Scientist: The target is a restriction endonuclease from Actinoplanes.

Target sequence: MNDGYIFYLVGALNREVLAAALTDLTESEVDIGDDGQDDRNWAAPVSCTVTPLIGDLSWHLDIYFTDAVVKTPPTTVAVAFLAARLKTVVAYKEIPLPPSAFWLVDPHGARTRARIYEEDDGYQIDAVERPIAALPLAPVAVIEPWLRS

Starting minibinder: GREEKRAERQRTAREALEIVEAFLDREGIDHTTDEDGAVATADPEGRPPFVIVVDLANDDEGRVVVVISLAGTSRFLIFPPPSDITDEALEKLI

Structure prediction before any mutation:
């Protein structure tokens, strides 16, 4: 749980902004790169592996902490901070089950439940509980009980 | 396309949900089901109420599979077709 974060971005990724945001959030040195990059510094206190996605989600962020990390804010704090700094919607899972259960957080801190399927041709946002301006075409539906138990 | 995939997901989820509901009926467990596939039970034989969630995922080959989980826990079952869902498996879940 405190070993890092798994986040998904809706929109473009600016690596310099992401690195600065993660540095501010964790007060630690950050290594950012893709999985195939040879010159990664896996010994950095924080490492972030970025992976482009297809479909309704654009980027996967696998953020990993070593024992050298200075601060590890809770996921809900981190996601709201990143959404504001990156000026994009960030998706995350609060719990691993059910597989389609996500939260979305917009740059203003508004949060909604979402149903998102991982398909072989990309991620698909099937529904959001509340409308999000950045996702005007996302269907709105009630998504309630699985997040309370 | 995407439309056909969405329809397949909806049919698969509905079929799985009907199987879970029929199981609960045979067990004599009162329940209510919401639009998103959560089946909430009410006072089943003096045990605490629980919630069964029927959801979907893809296997490693991109095929739609059913994931049935007990909300608030790490317990789950996976079935490729809904017809593979058995009372024995559901009994072990709950």
């Amino acid at each position: 749980m405190n070993d890092g974060y798994i986040f998904y971005l809706v929109g473009a990724l600016n690596r310099e902004v992401l690195a600065a945001a993660l540095t501010d959030l964790t007060e630690s040195e950050v290594d950012i790169g893709d999985d195939g990059q040879d010159d990664r510094n896996w010994a950095a206190p924080v490492s972030c592996t970025v992976t482009p996605l297809i479909g309704d989600l654009s980027w996967h962020l696998d953020i990993y902490f070593t024992d050298a990390v200075v601060k590890t804010p809770p996921t809900t704090v981190a996601v709201a901070f990143l959404a504001a700094r990156l000026k994009t919607v960030v998706a995350y899972k609060e719990i691993p089950l059910p597989p389609s259960a996500f939260w979305l957080v917009d740059p203003h801190g508004a949060r909604t439940r979402a149903r998102i399927y991982e398909e072989d041709d990309g991620y698909q946002i099937d529904a959001v509980e509340r409308p999000i301006a950045a996702l005007p075409l996302a269907p709105v539906a009630v998504i309630e009980p699985w997040l309370r138990s | 396309g995407r439309e056909e995939k969405r329809a397949e997901r909806q049919r698969t989820a509905r079929e799985a949900l009907e199987i879970v509901e029929a199981f609960l009926d045979r067990e004599g467990i009162d329940h209510t089901t919401d639009e998103d596939g959560a089946v909430a039970t009410a006072d089943p034989e003096g045990r605490p109420p629980f919630v069964i969630v029927v959801d979907l995922a893809n296997d490693d080959e991109g095929r739609v599979v059913v994931v049935i989980s007990l909300a608030g826990t790490s317990r789950f079952l996976i079935f490729p077709p809904p017809s593979d869902i058995t009372d024995e498996a559901l009994e072990k879940l709950i």

Colleague: All the structures and binding outcomes here are computed predictions, not measurements.

Scientist: The first candidate is G37P, at a binder loop glycine with no steady target contact. Might it be expected to bind more poorly?

Colleague: Yes, poorer binding is expected, with no reliable pose. Proline may restrict the loop unfavorably in this setting.

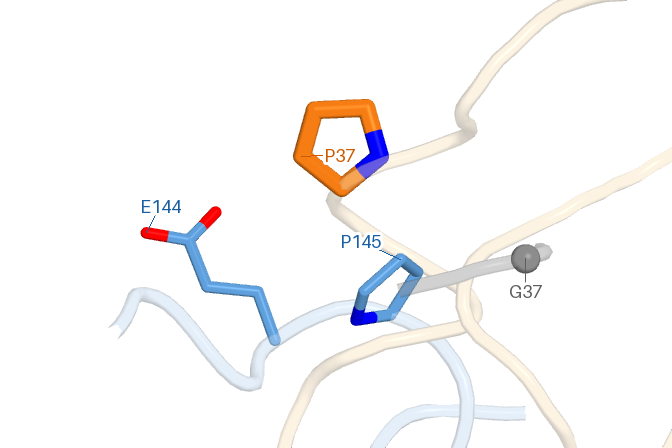
G37P overlaid on the parent's pose near target Glu144 and Pro145, with the old residue gray, the new orange and the target blue, as throughout. Each close-up shows one of several predicted models, with close polar atoms joined by dashes; the description keeps to bonds found in a majority of the models.

Scientist: Binder Asp55, in strand 3, lies against target Pro98, Pro99 and Ser100, hydrogen-bonding to the serine's side chain and backbone. Does D55Y sacrifice binding strength?

Colleague: Yes, predicted strength drops, and the placement becomes uncertain. A bulky tyrosine probably cannot reproduce those close hydrogen bonds.

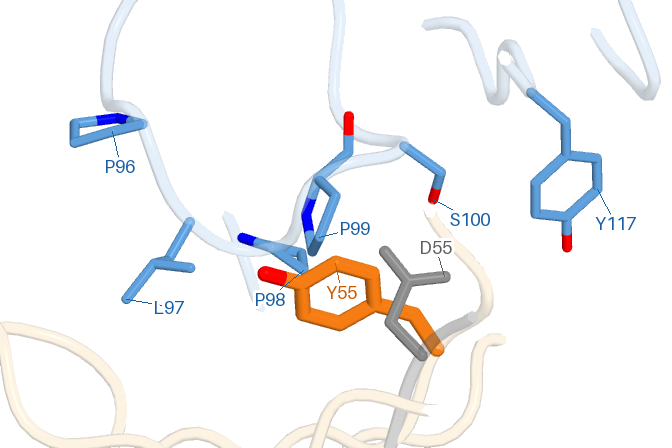
D55Y overlaid near target Pro96 through Ser100 and Tyr117.

Scientist: Next is D36A/D43T/V53T/D60P. Binder Asp36 pairs with target Arg115 and hydrogen-bonds to Ile143's backbone, while Val53 rests on target Pro98 and Trp146. The other two are loop residues without steady contacts. Harmful or helpful?

Colleague: Harmful, the prediction suggests, with no dependable pose. Removing a salt bridge or making a nonpolar contact more polar could each hurt, but the effects can't be separated.

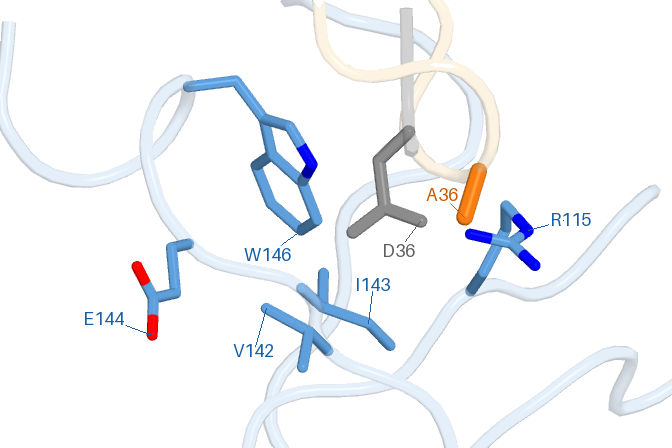
D36A overlaid near target Arg115, Val142, Ile143, Glu144 and Trp146.

Scientist: Phe76, in the binder's fifth strand, leans on target Leu97. Does F76R make a better binder?

Colleague: No, a worse one is predicted, and its pose is doubtful. Leucine probably suits an aromatic partner better than a charged one.

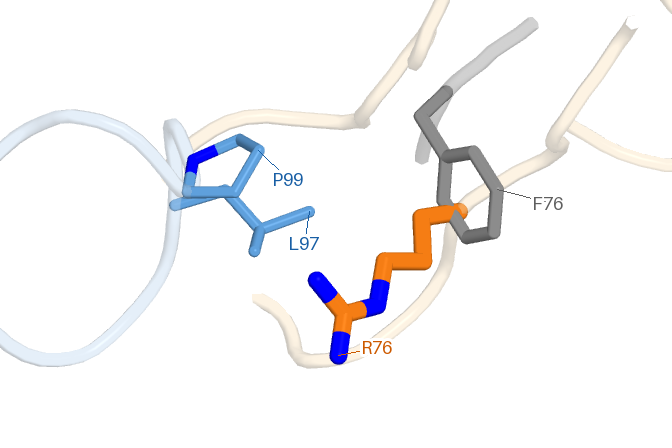
F76R beside target Leu97 and Pro99.

Scientist: Arg9, on the binder's first helix, lies against target Tyr117 and Glu119 and forms a salt bridge with the latter. Is R9T tighter or looser than the parent, our best design so far?

Colleague: Looser, as modelled, without a clear docking position. Threonine presumably lacks the necessary reach and charge.

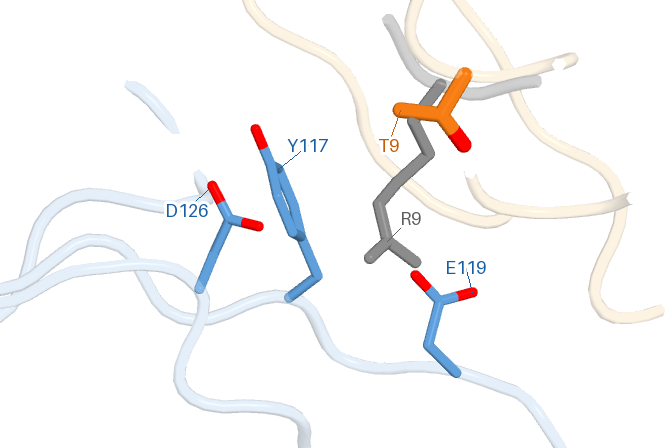
R9T overlaid near target Tyr117, Glu119 and Asp126.

Scientist: Binder Ser74, in a loop, only grazes target Leu97. Might S74I be expected to bind more poorly?

Colleague: Yes, poorer binding is expected, and no convincing pose emerges. Isoleucine looks like a natural partner for leucine, but the loop may accommodate it badly.

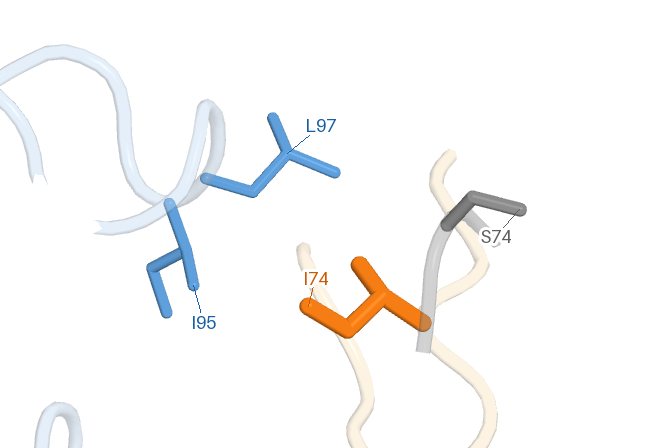
S74I overlaid near target Ile95 and Leu97.

Scientist: Binder Ala13, in helix 1, has no steady target contact. Does A13K sacrifice strength?

Colleague: No, predicted strength improves, and this becomes the parent. The lysine sits near target Arg115, a like charge, and binder Val53 loses contact with target Trp146, so the contacts don't explain the gain.

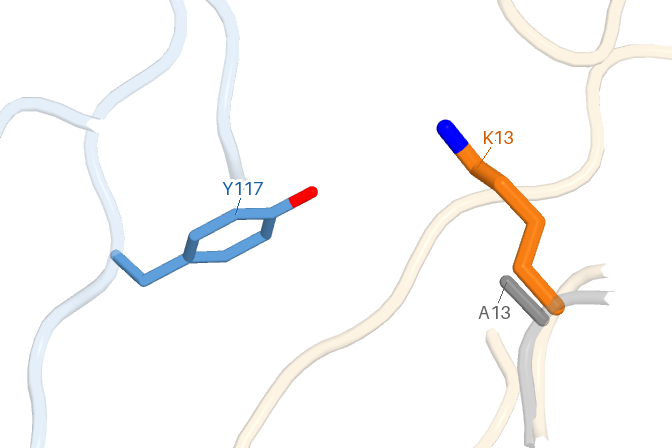
A13K beside target Tyr117.

Scientist: On the same helix, Arg6 forms a salt bridge with target Asp126. Is R6H harmful or helpful?

Colleague: Very harmful in the prediction, leaving no trustworthy pose. Histidine is shorter and mostly neutral, so it probably cannot sustain that pairing.

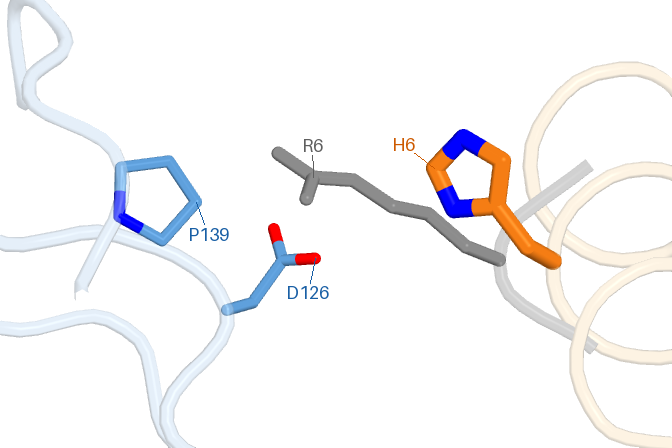
R6H overlaid near target Asp126 and Pro139.

Scientist: Val64, in the binder's fourth strand, makes no lasting target contact. Does V64L make a better binder?

Colleague: Yes, a far better one is predicted, and it becomes the parent. Leu64 stays off the interface too, but binder Lys5 gains a salt bridge to target Asp120, and binder Asp55 a hydrogen bond to target Tyr117. Binder Asn58 loses its hydrogen bond to target Glu119. Perhaps altered internal packing positions the binding surface better.

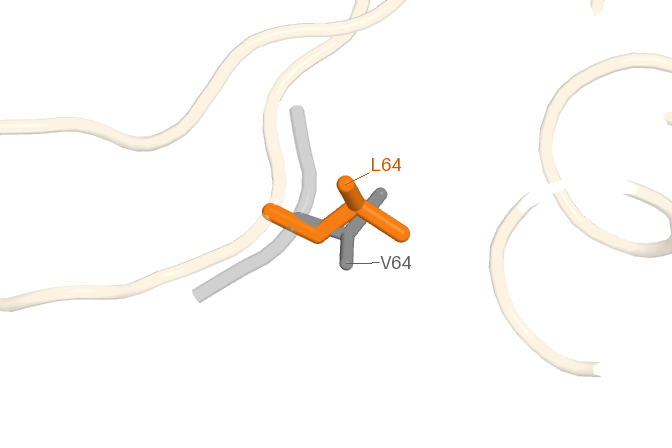
V64L, with no target residue close enough to draw.

Scientist: Now G37P on this parent, where the glycine still has no steady contact. Tighter or looser?

Colleague: Looser, by prediction. Proline finds no partner, while binder Asp55 loses its bond to target Tyr117 and approaches the like-charged Glu144. Binder Lys5 and Ser69 also stop packing against target Glu119 and Leu97, respectively, suggesting that the binder shifts.

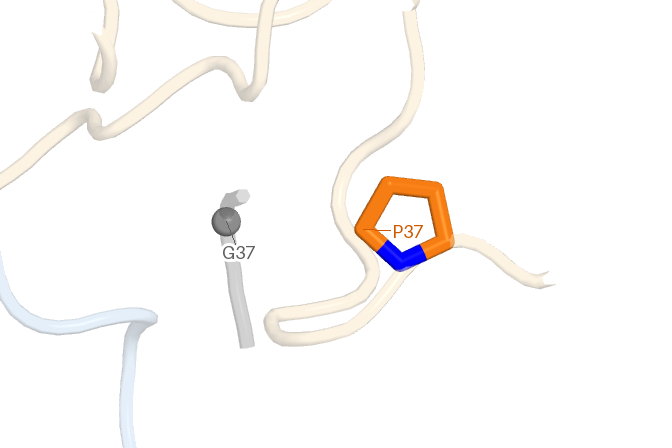
G37P, with the parent overlaid on the new pose and no target residue close enough to draw.

Scientist: Binder Arg75, in a loop, just brushes target Leu97. Might R75Q be expected to bind more poorly?

Colleague: No, predicted binding is similar, and the parent stays. Glutamine makes the same glancing contact, and binder Asp34 now touches target Glu144. The charge at position 75 seems dispensable.

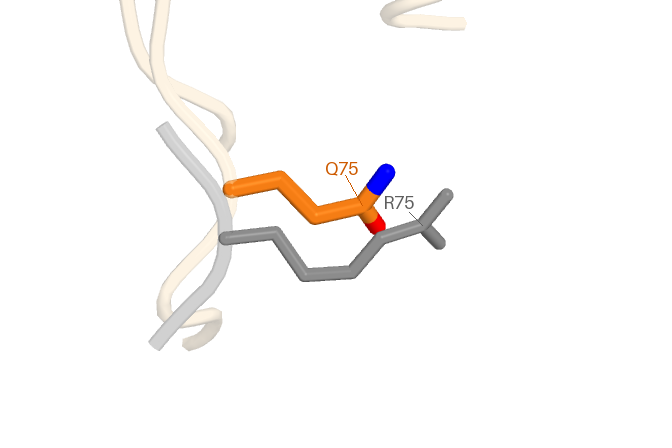
R75Q, with no target residue close enough to draw.

Scientist: Does S74A, at the binder serine that grazes target Leu97, sacrifice strength?

Colleague: Yes, the computed strength falls. Alanine still skims Leu97, but binder Ser69 loses its contact there. As with isoleucine, a nonpolar side chain may disturb the loop's preferred shape.

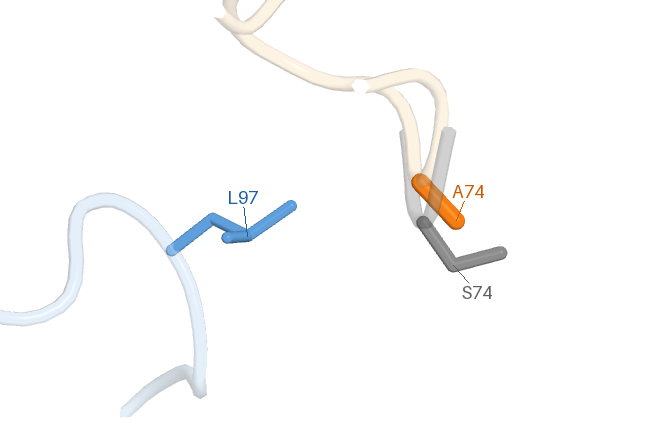
S74A beside target Leu97.

Scientist: Is G37A harmful or helpful, again at the binder glycine without a steady contact?

Colleague: Helpful, the model suggests, so we carry it forward. Ala37 and its neighbor Asp36 now rest on target Trp146. Binder Glu35 gains a salt bridge to target Arg115, and binder Lys13 a hydrogen bond to target Tyr117. The methyl group plausibly steadies the loop against the indole ring.

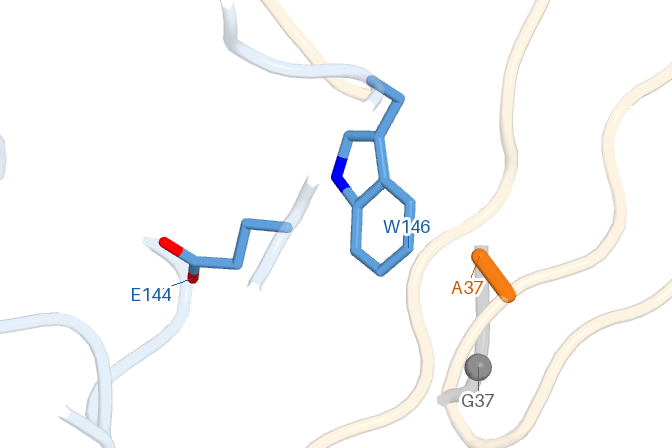
G37A beside target Glu144 and Trp146.

Scientist: Consider R2Q/R9N/K13L/F76H. Binder Arg2 pairs with target Asp56 and touches Gln124. Binder Arg9 bridges target Glu119 and Asp126, hydrogen-bonds to Gln124 and lies on Tyr117. Binder Lys13 bonds to that tyrosine near target Arg115, and binder Phe76 contacts target Leu97. Does this make a better binder?

Colleague: No, a far worse one is predicted, with no credible pose. Stripping three positive charges from a helix facing acidic residues is a likely cause, though no single replacement can be blamed.

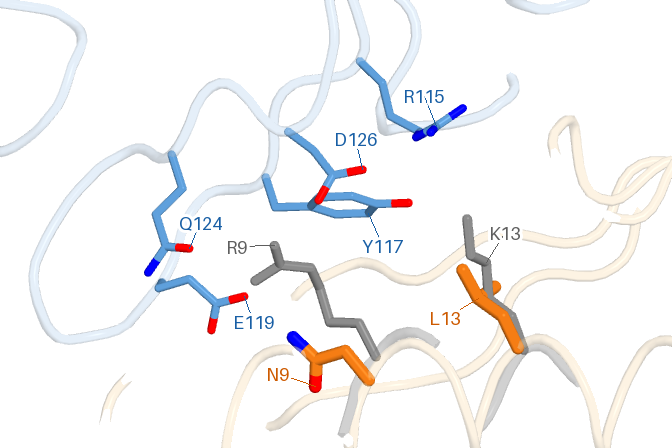
R9N and K13L overlaid near target Arg115, Tyr117, Glu119, Gln124 and Asp126.

Scientist: Ala57, in the binder's third strand, sits against target Pro99. Is A57G tighter or looser than the parent?

Colleague: Much looser, as modelled. That contact disappears, as does the packing of binder Lys5 on target Glu119 and binder Val53 on target Trp146. The methyl probably fits snugly against the proline, and glycine may also loosen the strand.

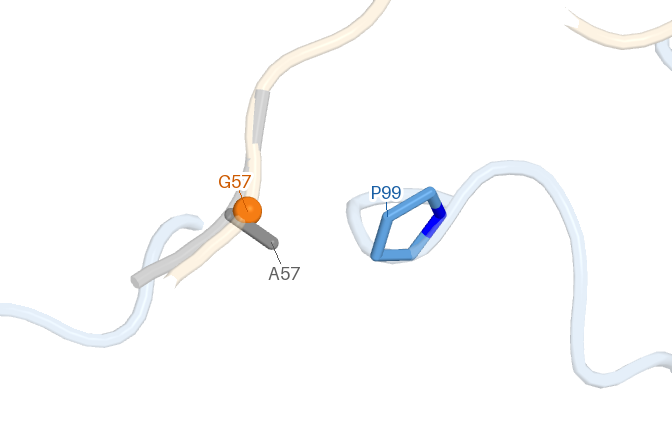
A57G beside target Pro99.

Scientist: Binder Val39, in strand 2, has no steady target contact. Might V39A be expected to bind more poorly?

Colleague: Yes, far poorer binding is expected. Alanine makes no steady contact either, but binder Lys5, Asp34 and Glu35 lose interactions with target Glu119, Trp146 and Arg115, respectively. Valine may support the fold that presents them.

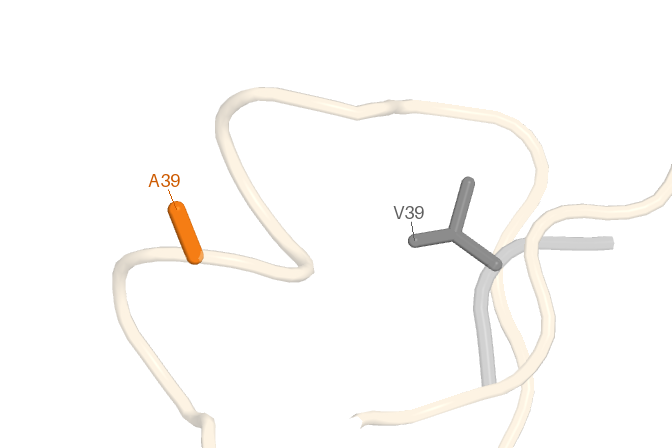
V39A, with the parent overlaid on the new pose and no target residue close enough to draw.

Scientist: Next is A37P/D43R/V65T/P80K. Binder Ala37 rests on target Trp146. Asp43 and Pro80, in loops, and Val65, in strand 4, have no steady contacts. Does this sacrifice strength?

Colleague: No, predicted strength improves, and all four enter the parent. Pro37 lies against target Val142, Ile143 and Glu144, while the other three stay off the interface. Binder Val53 reaches target Glu144, binder Ala71 meets target Pro145, and binder Asp55 nears Glu144's like charge. Binder Asp34 and Asp36 leave target Trp146, and binder Glu35 releases target Arg115. Proline alone fared worse twice, so its fit may depend on the surrounding sequence, and none of the four can take the credit.

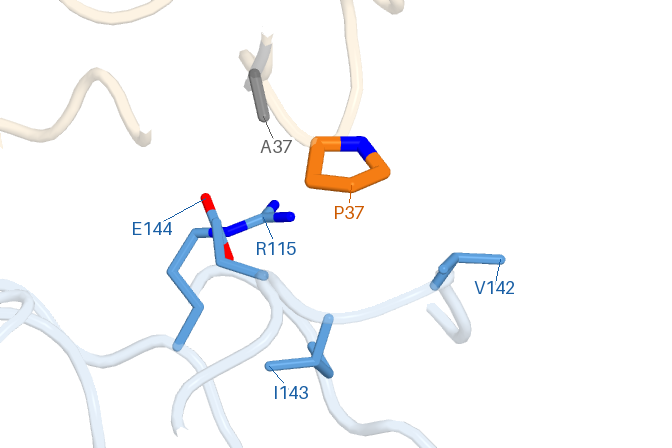
A37P near target Arg115, Val142, Ile143 and Glu144, with the parent overlaid on the new pose.

Scientist: Binder Ser74 still only brushes target Leu97. Is S74G harmful or helpful?

Colleague: Neither, apparently: predicted binding is about the same, so we keep serine. Glycine also skims Leu97, while binder Ala71 loses contact with target Pro145. Loop shape may matter more here than added nonpolar surface.

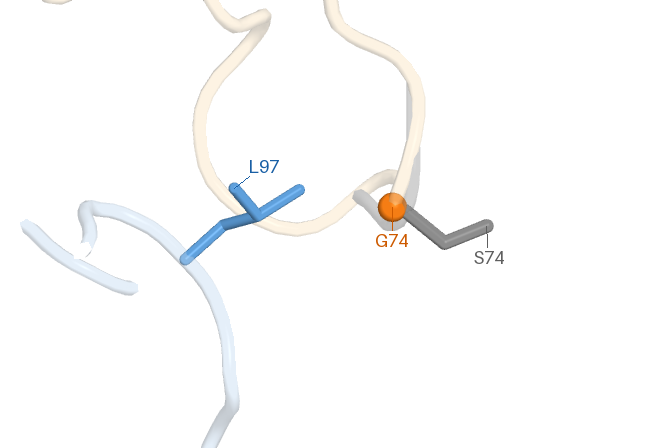
S74G beside target Leu97.

Scientist: Which design is best overall?

Colleague: The one carrying A13K/G37P/D43R/V64L/V65T/P80K. It is predicted to bind far better than the start, with a confidently modelled interface.

Its sequence: GREEKRAERQRTKREALEIVEAFLDREGIDHTTDEDPAVATARPEGRPPFVIVVDLANDDEGRLTVVISLAGTSRFLIFKPPSDITDEALEKLI

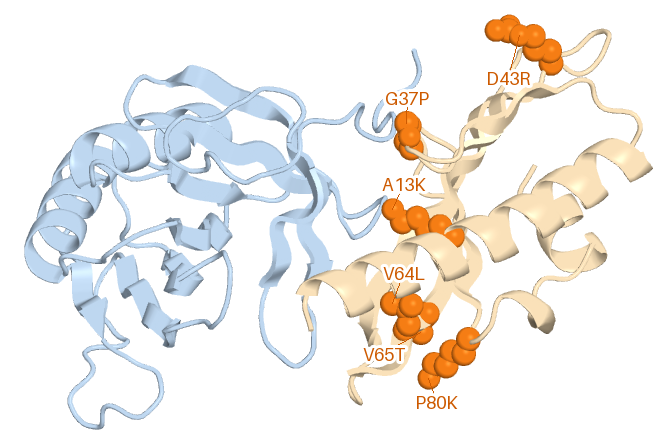
The final complex, with the target pale blue, the binder pale orange and side chains that differ from the start as orange spheres.

Scientist: So what does this target want from a binder?

Colleague: The predictions favor long, positive side chains along helix 1. Binder Arg2, Lys5, Arg6, Arg9 and Lys13 together pair with target Asp56, Glu119, Asp120, Asp121, Asp126 and Glu144. Acids have their places too, with binder Asp36 meeting target Arg115 and binder Asp55 hydrogen-bonding to target Ser100 and Tyr117.

They also favor nonpolar cover for the target's Leu97 to Pro99 loop, from binder Val53, Ala57, Val67 and Phe76, and for its Val142 to Pro145 stretch, from binder Pro37, Val39, Val53 and Ala71. Leucine at binder position 64 seems to help indirectly.

They disfavor shortening or neutralizing the binder's arginines at 6 and 9, tyrosine at 55, arginine at 76, trimming Ala57 or Val39, and alanine or isoleucine at 74. At position 37, alanine is favored on its own, and proline only alongside its companion replacements.